# Fitting a minibinder to ribosomal protein bS20

The surface this binder covers is helical and rich in arginine and lysine, with a few nonpolar side chains set among the positive charges. It belongs to bS20, a protein of the bacterial small ribosomal subunit.

Target sequence: MANIRSQIKRNRQNEKRRLRNRIYRGSARKAIKRARLAMEAQNLEEAIEAVRLAVKRLDKAAQKGSIHKRNAARRKSRLMKRLAALQAAQQGQQAAS

Starting 86-residue minibinder: SEDELIEKVVKAVGDIKDILIIIATGEGGYSDAQAIAIKKSFITYVEALIAEVERDLDDDDVLEALREVLEQLRESLAKNEHNLNQ

Co-folded model of the target and the binder:
């Protein structure tokens, strides 16, 4: 009977899952890098767009099971905190007061 | 949408690899001519996907996956054409 075919089918499903995880995880990492570079360049307009994309990609990766939900939440929090600091600095507000 | 293109690529790569295994094991009963025709059709499709990804997504991980399966297809096709000419 087809026990070898059952193992092949399972292995194929695992390979599809690994590829999907690599793509969604990589897409999230690339979006985070773009957001970081925009914030380091103090380009607020680009940073807002890049952070929105990074949050969307982190949520999608978590929904697909490619990263843990807690990991996604942690990375989103760090991005939003850095963006808020950039917004405050550009509006002339001093965080040290 | 980018998600739709990603899912299209994941499905295409997986389905092509599955069919290449079926051909290689002989399970599908493909003749050499049928295997050549199917592999040529897959090469054309993957080349079109690469162009679409380069235009609309430009994602290195997606392109690497597509280029890997394209290389597998081309190598497999070359073996079939060599055997047929002998």
């Amino acid at each position: 009977m087809a026990n070898i075919r059952s193992q092949i089918k399972r292995n194929r499903q695992n390979e599809k899952r690994r590829l999907r995880n690599r793509i969604y995880r990589g897409s999230a990492r690339k979006a985070i890098k773009r957001a970081r570079l925009a914030m380091e360049a103090q380009n607020l307009e680009e940073a807002i767009e890049a952070v929105r994309l990074a949050v969307k990609r982190l949520d999608k990766a978590a929904q697909k099971g490619s990263i843990h939900k807690r990991n996604a939440a942690r990375r989103k929090s760090r991005l939003m905190k850095r963006l808020a600091a950039l917004q405050a600095a550009q509006q002339g507000q001093q965080a040290a007061s | 949408s980018e998600d739709e293109l990603i899912e299209k690529v994941v499905k295409a790569v997986g389905d092509i690899k599955d069919i290449l295994i079926i051909i290689a094991t002989g399970e599908g009963g493909y003749s050499d001519a049928q295997a050549i025709a199917i592999k040529k059709s897959f090469i054309t499709y993957v080349e079109a996907l690469i162009a679409e990804v380069e235009r609309d997504l430009d994602d290195d991980d997606v392109l690497e996956a597509l280029r890997e399966v394209l290389e597998q297809l081309r190598e497999s096709l070359a073996k079939n054409e060599h055997n047929l000419n002998q």

At the start, the binder's first helix does most of the work. Its Ile6, Val10 and Val13 lie against target Leu19, Arg20, Ile23 and Tyr24, while its acidic residues pair with the surrounding basic ones. All structures here are computed, and every effect on binding is a model's judgment of the interface, with nothing measured.

Each candidate makes one or two swaps in the binder, working from the best design so far, called the baseline.

## Ile21→Val + Asp59→Ser

Problem: Binder Ile21, in the first helix, rests against target Arg12, and loop residue Asp59 grazes target Ser27 and Lys30. What happens when both shrink?

Solution: The pair is predicted to be beneficial and becomes the baseline. Val21 has no lasting contact, Ser59 brushes target Ile23, and binder Asp58 gains a salt bridge to target Lys30. Binder Val10 adds packing on target Leu19, while Asp3 replaces Glu7 as the hydrogen-bond partner of target Tyr24. The benefit may lie in these indirect adjustments, and neither swap can be credited alone.

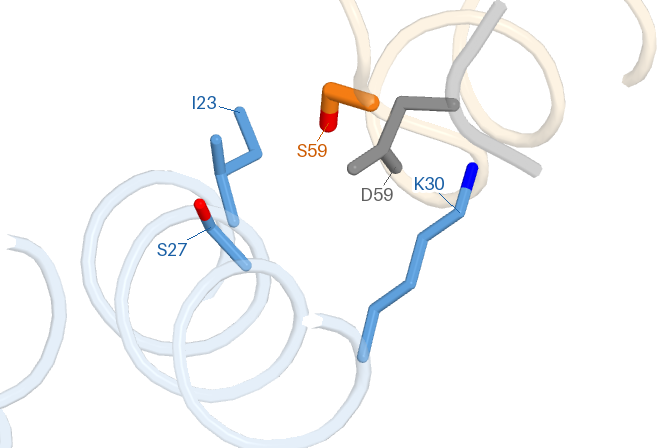
Asp59→Ser near target Ile23, Ser27 and Lys30, with the old side chain gray, the new one orange and target residues blue. These views use one predicted model apiece and draw its polar contacts as dashes; a bond that most other predictions lack is treated as absent in the text.

## Ile6→Ser + Glu64→Tyr

Problem: Binder Ile6 nestles against target Ile23 and Tyr24, while Glu64, in the third helix, just reaches target Arg22. How does trading bulk between these sites fare?

Solution: It is computed to be strongly unfavorable, and the baseline stands. The model can no longer place the binder reliably. Removing isoleucine from a nonpolar patch is the likelier cause, though the tyrosine may contribute.

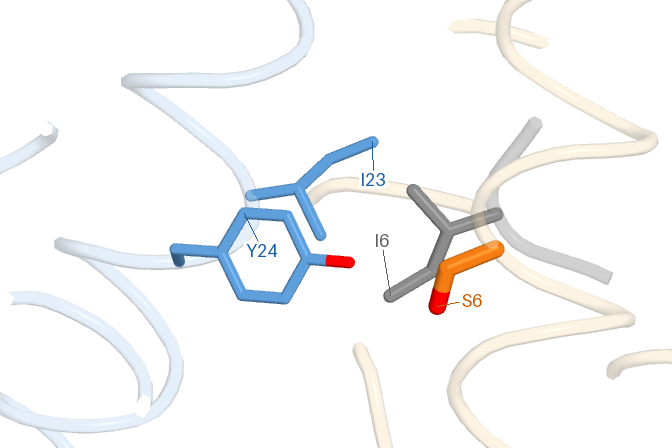
Ile6→Ser beside target Ile23 and Tyr24.

## Lys11→Asn

Problem: Binder Lys11, in the first helix, has no consistent partner on the target. Does a shorter, uncharged residue matter here?

Solution: The modelled interaction gets stronger, and Asn11 is carried forward. It only skims target Lys16, so the gain plausibly comes from removing a positive charge near a positive surface.

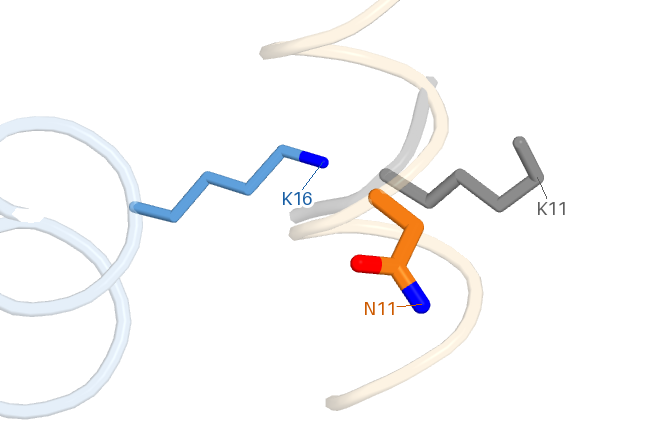
Lys11→Asn next to target Lys16.

## Val10→Tyr

Problem: Binder Val10 sits mid-interface against target Lys16, Leu19 and Arg20. What does a large aromatic ring do there?

Solution: The swap is predicted to be deleterious, so valine stays. Tyr10 hydrogen-bonds to target Arg20 through a backbone group and lies against target Arg20, Tyr24 and Lys64. The binder moves, and its Asp3 exchanges bonds to target Tyr24, Lys60 and Lys64 for salt bridges to Lys56 and Arg57. In this baseline, making room for the ring seems to cost more than its contacts repay.

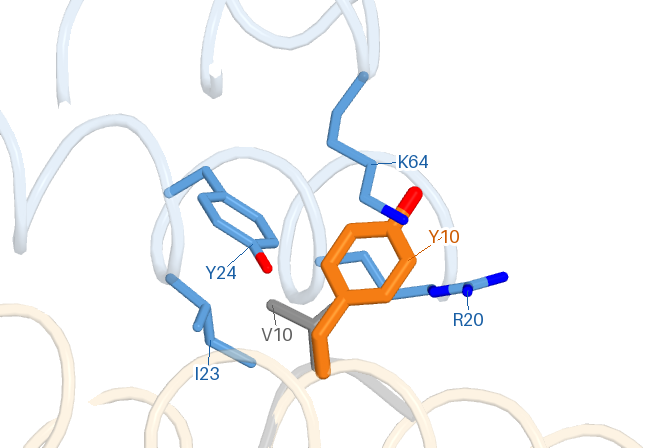
Val10→Tyr with target Arg20, Ile23, Tyr24 and Lys64, the old binder overlaid on the new pose.

## Val62→Ala

Problem: From the third helix, binder Val62 leans on target Ile23. What follows from trimming it to a methyl group?

Solution: Alanine is computed to be favorable and joins the baseline. It still meets target Ile23, while binder Asp61 now settles against target Arg22 and binder Glu7 against target Arg20. The smaller side chain probably lets the surfaces sit closer.

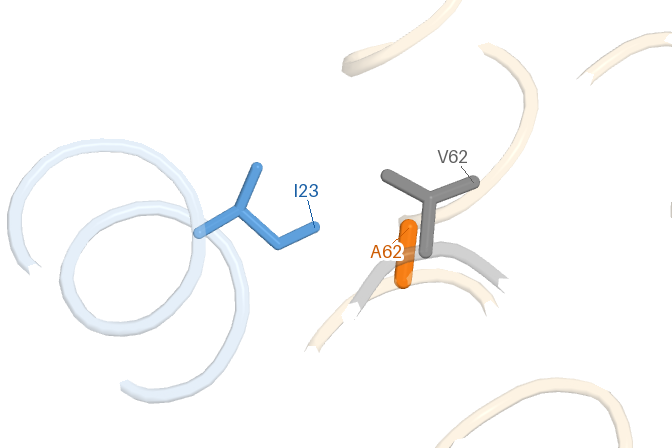
Val62→Ala beside target Ile23.

## Leu73→Thr

Problem: Binder Leu73, farther along the third helix, makes no sustained contact with the target. Does a smaller, more polar residue register?

Solution: The swap is predicted to be neutral and is not kept. Thr73 likewise has no regular target partner, which fits the lack of effect.

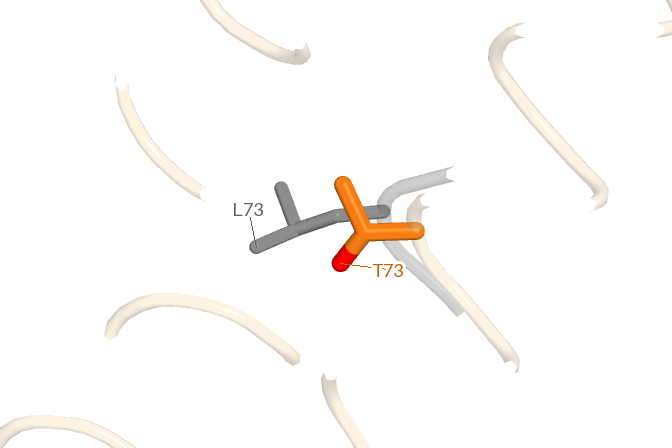
Leu73→Thr, with no target residue near enough to draw.

## Asp18→Ser + Val21→Ile

Problem: In the first helix, binder Asp18 lies against target Arg12 and forms a salt bridge with it, while Val21 has no stable contact. What comes of removing the acid and restoring isoleucine?

Solution: The modelled interaction strengthens, and both swaps are kept. Ser18 still rests on target Arg12, Ile21 now meets target Ile8, and binder Glu27 gains a salt bridge and a backbone hydrogen bond to target Arg5. In the starting design, Ile21 lay on target Arg12 instead. The swaps may together reseat this end of the helix, outweighing the lost charge pair.

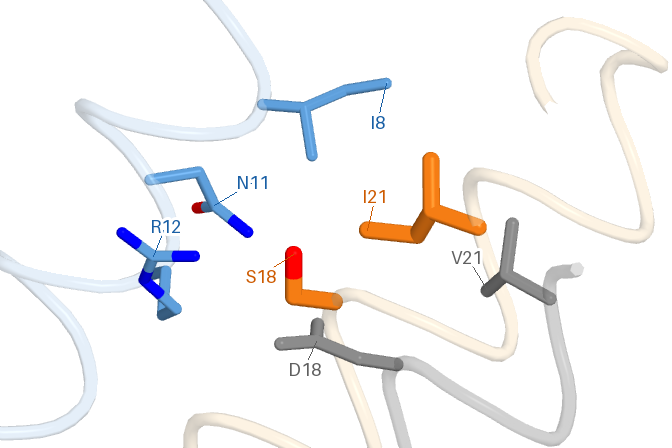
Asp18→Ser + Val21→Ile facing target Ile8, Asn11 and Arg12.

## Asn11→Glu + Gly14→Tyr

Problem: Binder Asn11 now hydrogen-bonds to target Lys16, and Gly14, a turn away, lightly touches target Arg12 and Lys16. How do an acid and a ring perform here?

Solution: Together they are predicted to be deleterious and are dropped. Glu11 makes a salt bridge to target Lys16, and Tyr14 covers target Glu15, Lys16 and Leu19. However, binder Ser18 and Ile21 lose their packing, and Glu27 its backbone hydrogen bond. The ring may prop that end of the helix away from the target.

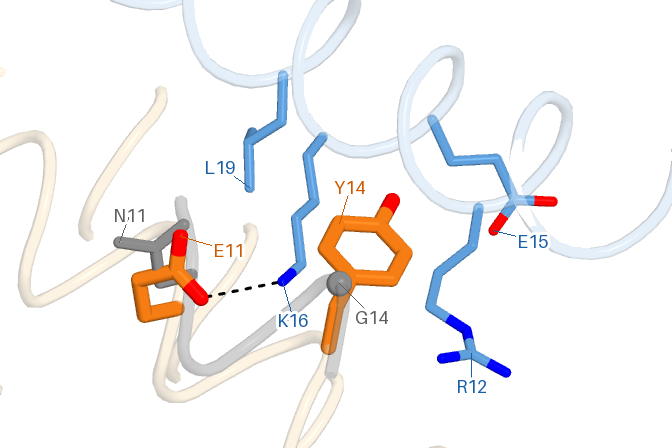
Asn11→Glu + Gly14→Tyr among target Arg12, Glu15, Lys16 and Leu19.

## Asn11→Asp

Problem: Binder Asn11 offers target Lys16 an uncharged hydrogen-bond partner. What changes with an acid of similar size?

Solution: The modelled interaction holds level, and asparagine remains. Asp11 forms a salt bridge with the same lysine. On an exposed surface, where water competes for charges, that may be worth little more than the hydrogen bond.

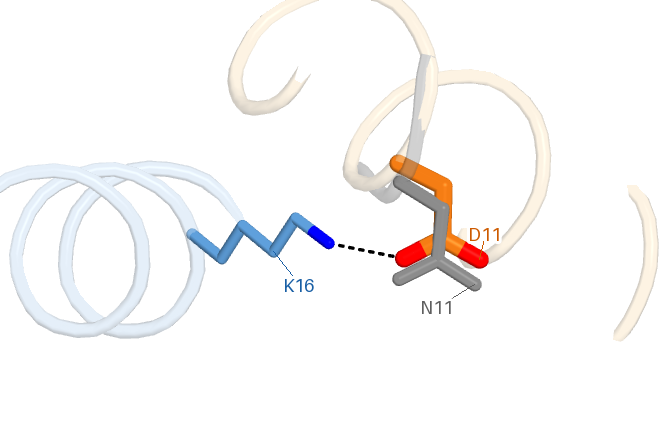
Asn11→Asp next to target Lys16.

## Asn11→Asp + Asp15→Thr

Problem: Target Lys16 has a hydrogen bond with binder Asn11 and a salt bridge with binder Asp15. What if the negative charge moves from position 15 to 11?

Solution: This candidate is computed to be unfavorable and is set aside. Asp11 pairs with the lysine, but Thr15 finds no steady partner. Binder Asp3 loses its packing on target Lys60, and binder Ile21 and Glu27 also give up contacts. Since Asn11→Asp alone is neutral, replacing Asp15 is the likely cause.

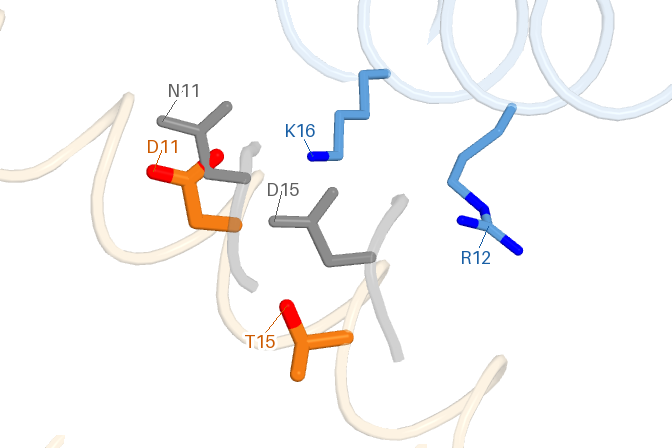
Asn11→Asp + Asp15→Thr near target Arg12 and Lys16.

## Gly14→Ser + Ser59→Asp

Problem: Binder Gly14 grazes target Arg12 and Lys16, and binder Ser59 grazes target Ile23. What results from adding a small side chain and returning the loop's original acid?

Solution: The modelled interaction gets weaker, so neither swap is kept. Ser14 presses on target Lys16, and Asp59 only brushes target Ile23 and Ser27. Binder Ser18, Ile21 and Glu27 lose the same contacts as with Tyr14. This suggests that position 14 has little room, although Asp59 could share the blame.

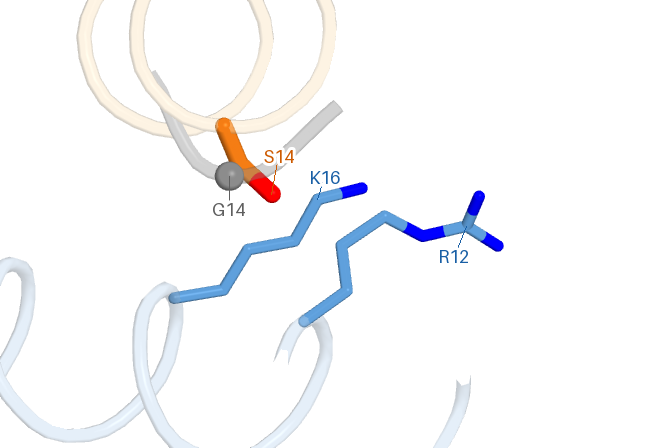
Gly14→Ser with target Arg12 and Lys16.

## Tyr45→Phe

Problem: Binder Tyr45, in the second helix, has no persistent target contact. Does deleting its hydroxyl count?

Solution: The prediction is neutral, and tyrosine stays. Phe45 also sits outside the interface. Binder Asp3 stops packing against target Lys60, evidently at little cost.

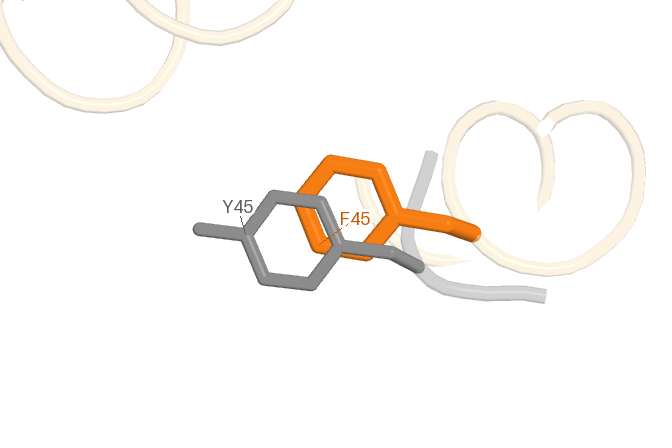
Tyr45→Phe, with no target residue close enough to show.

## Ser18→Gln + Ser59→Phe

Problem: Binder Ser18 rests on target Arg12, while binder Ser59 is at the fringe of target Ile23. How do larger residues fare in both places?

Solution: They are predicted to be deleterious, and both serines remain. Gln18 keeps the packing and adds a hydrogen bond to target Arg12, while Phe59 scarcely reaches target Arg57. Binder Ile21 parts from target Ile8, and binder Glu27 loses both links to target Arg5. Those losses probably outweigh the new bond, though neither swap is tested alone.

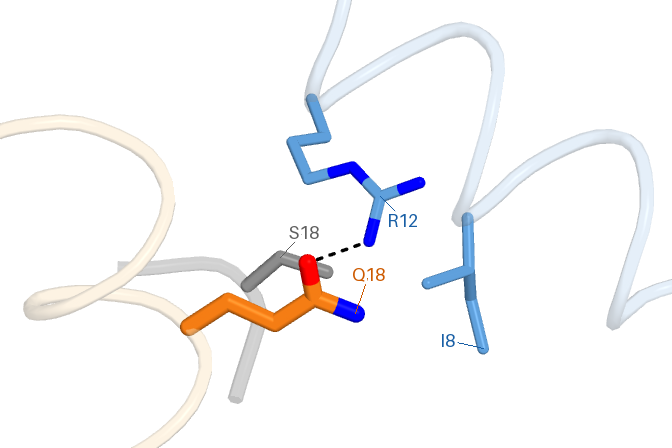
Ser18→Gln near target Ile8 and Arg12.

## Glu64→Trp

Problem: Binder Glu64 makes only glancing contact with target Arg22. What does a broad indole ring change?

Solution: The modelled interaction is essentially unchanged, as is the baseline. Trp64 does lie against the arginine, but that packing may merely offset the loss of a negative charge.

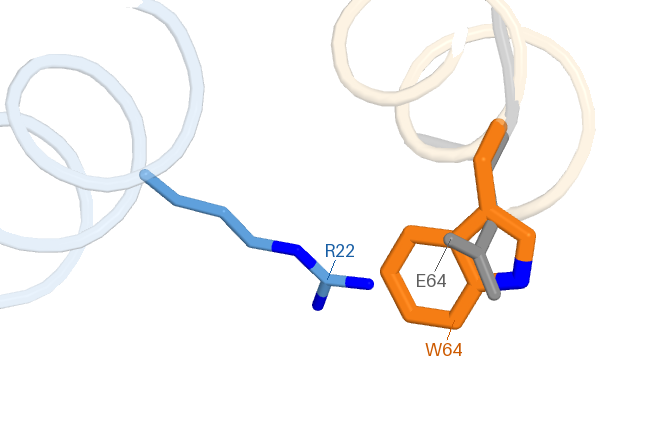
Glu64→Trp beside target Arg22.

## Val10→Met + Asp15→Trp

Problem: Binder Val10 contacts target Lys16, Leu19 and Arg20, and binder Asp15 pairs with that lysine. What do two larger hydrophobic residues bring?

Solution: The pair is predicted to be severely deleterious and is discarded. Met10 keeps valine's partners, but Trp15 loses the salt bridge and gains no lasting contact. Binder Asp3 and Ser18 lose packing, and Glu27 its backbone hydrogen bond. The pattern echoes the Thr15 candidate and points to Asp15, without clearing methionine.

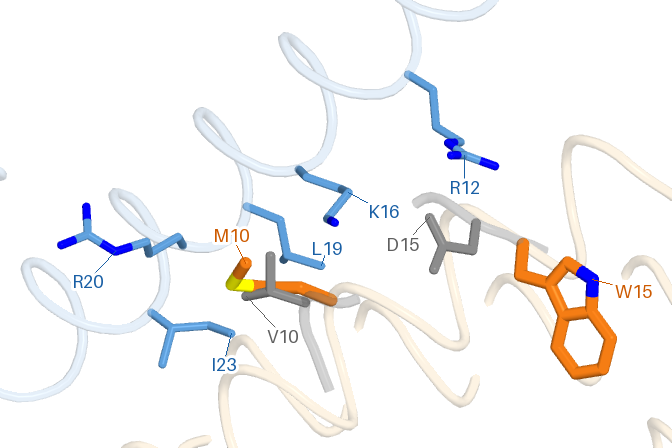
Val10→Met + Asp15→Trp with target Arg12, Lys16, Leu19, Arg20 and Ile23.

## Glu2→Asn

Problem: At the start of the first helix, binder Glu2 forms a salt bridge with target Arg57. What is the effect of removing its charge?

Solution: It is computed to be neutral, and Glu2 is retained. Asn2 hardly reaches the arginine, so this peripheral salt bridge appears dispensable.

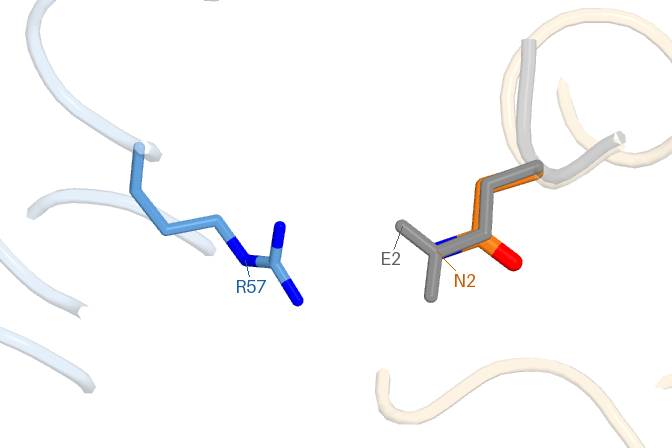
Glu2→Asn near target Arg57.

## Val10→Tyr on the updated baseline

Problem: Binder Val10 still lies against target Lys16, Leu19 and Arg20, but the baseline now carries Ser18, Ile21 and Ala62. How does tyrosine fare in this setting?

Solution: Here it is predicted to be neutral, and valine stays. Tyr10 keeps the same partners, while binder Glu7 loses its salt bridge to target Arg20. The contacts added since the earlier tyrosine candidate may hold the binder in place around the ring.

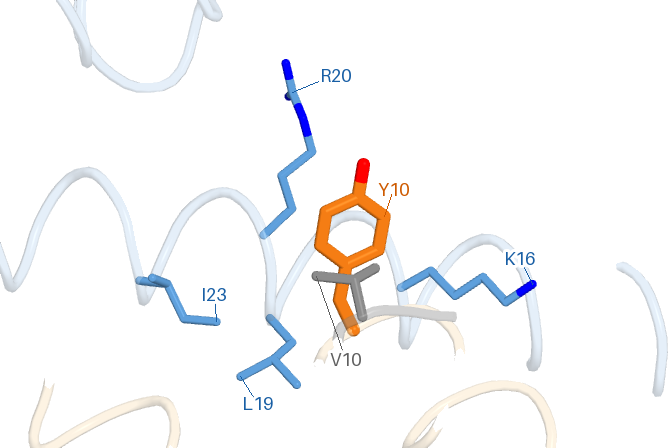
Val10→Tyr with target Lys16, Leu19, Arg20 and Ile23.

## The resulting design

The best design overall comes from the Asp18→Ser + Val21→Ile candidate, and its predicted interaction is far stronger than the starting design's. It differs from the start by Lys11→Asn + Asp18→Ser + Asp59→Ser + Val62→Ala, and its interface is modelled with confidence.

Final sequence: SEDELIEKVVNAVGDIKSILIIIATGEGGYSDAQAIAIKKSFITYVEALIAEVERDLDSDDALEALREVLEQLRESLAKNEHNLNQ

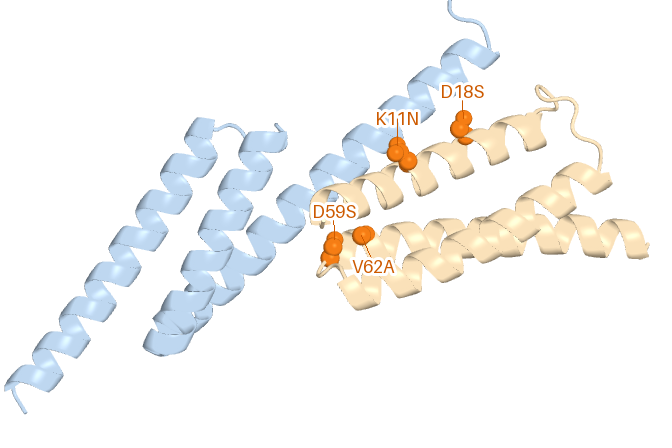
The whole final complex, with the target pale blue, the binder pale orange and side chains that differ from the start as orange spheres.

## What this target wants from a binder

The predictions favor a nonpolar center: binder Ile6, Val10, Val13, Ala62 and Ala65 cover the patch around target Leu19, Ile23 and Tyr24. Position 6 appears to need a hydrophobic side chain, position 62 prefers alanine to valine, and extra bulk at 10 brings no predicted gain.

Around that center, they favor acids facing the target's positive charges. Binder Asp15, paired with target Lys16, looks the most valuable of those varied. Binder Asp3 reaches target Lys60 and Lys64, and the binder's Glu7, Asp58 and Asp61 pair with target Arg20, Lys30 and Arg22 respectively. At binder position 11, either asparagine or aspartate serves, and lysine is best avoided.

Toward the end of the first helix, the predictions favor small residues, Gly14 and Ser18, in designs where binder Ile21 meets target Ile8 and binder Glu27 holds target Arg5. This preference is inferred from paired swaps. They disfavor candidates that win a local contact while loosening that end, so judge each swap by what happens along the whole interface.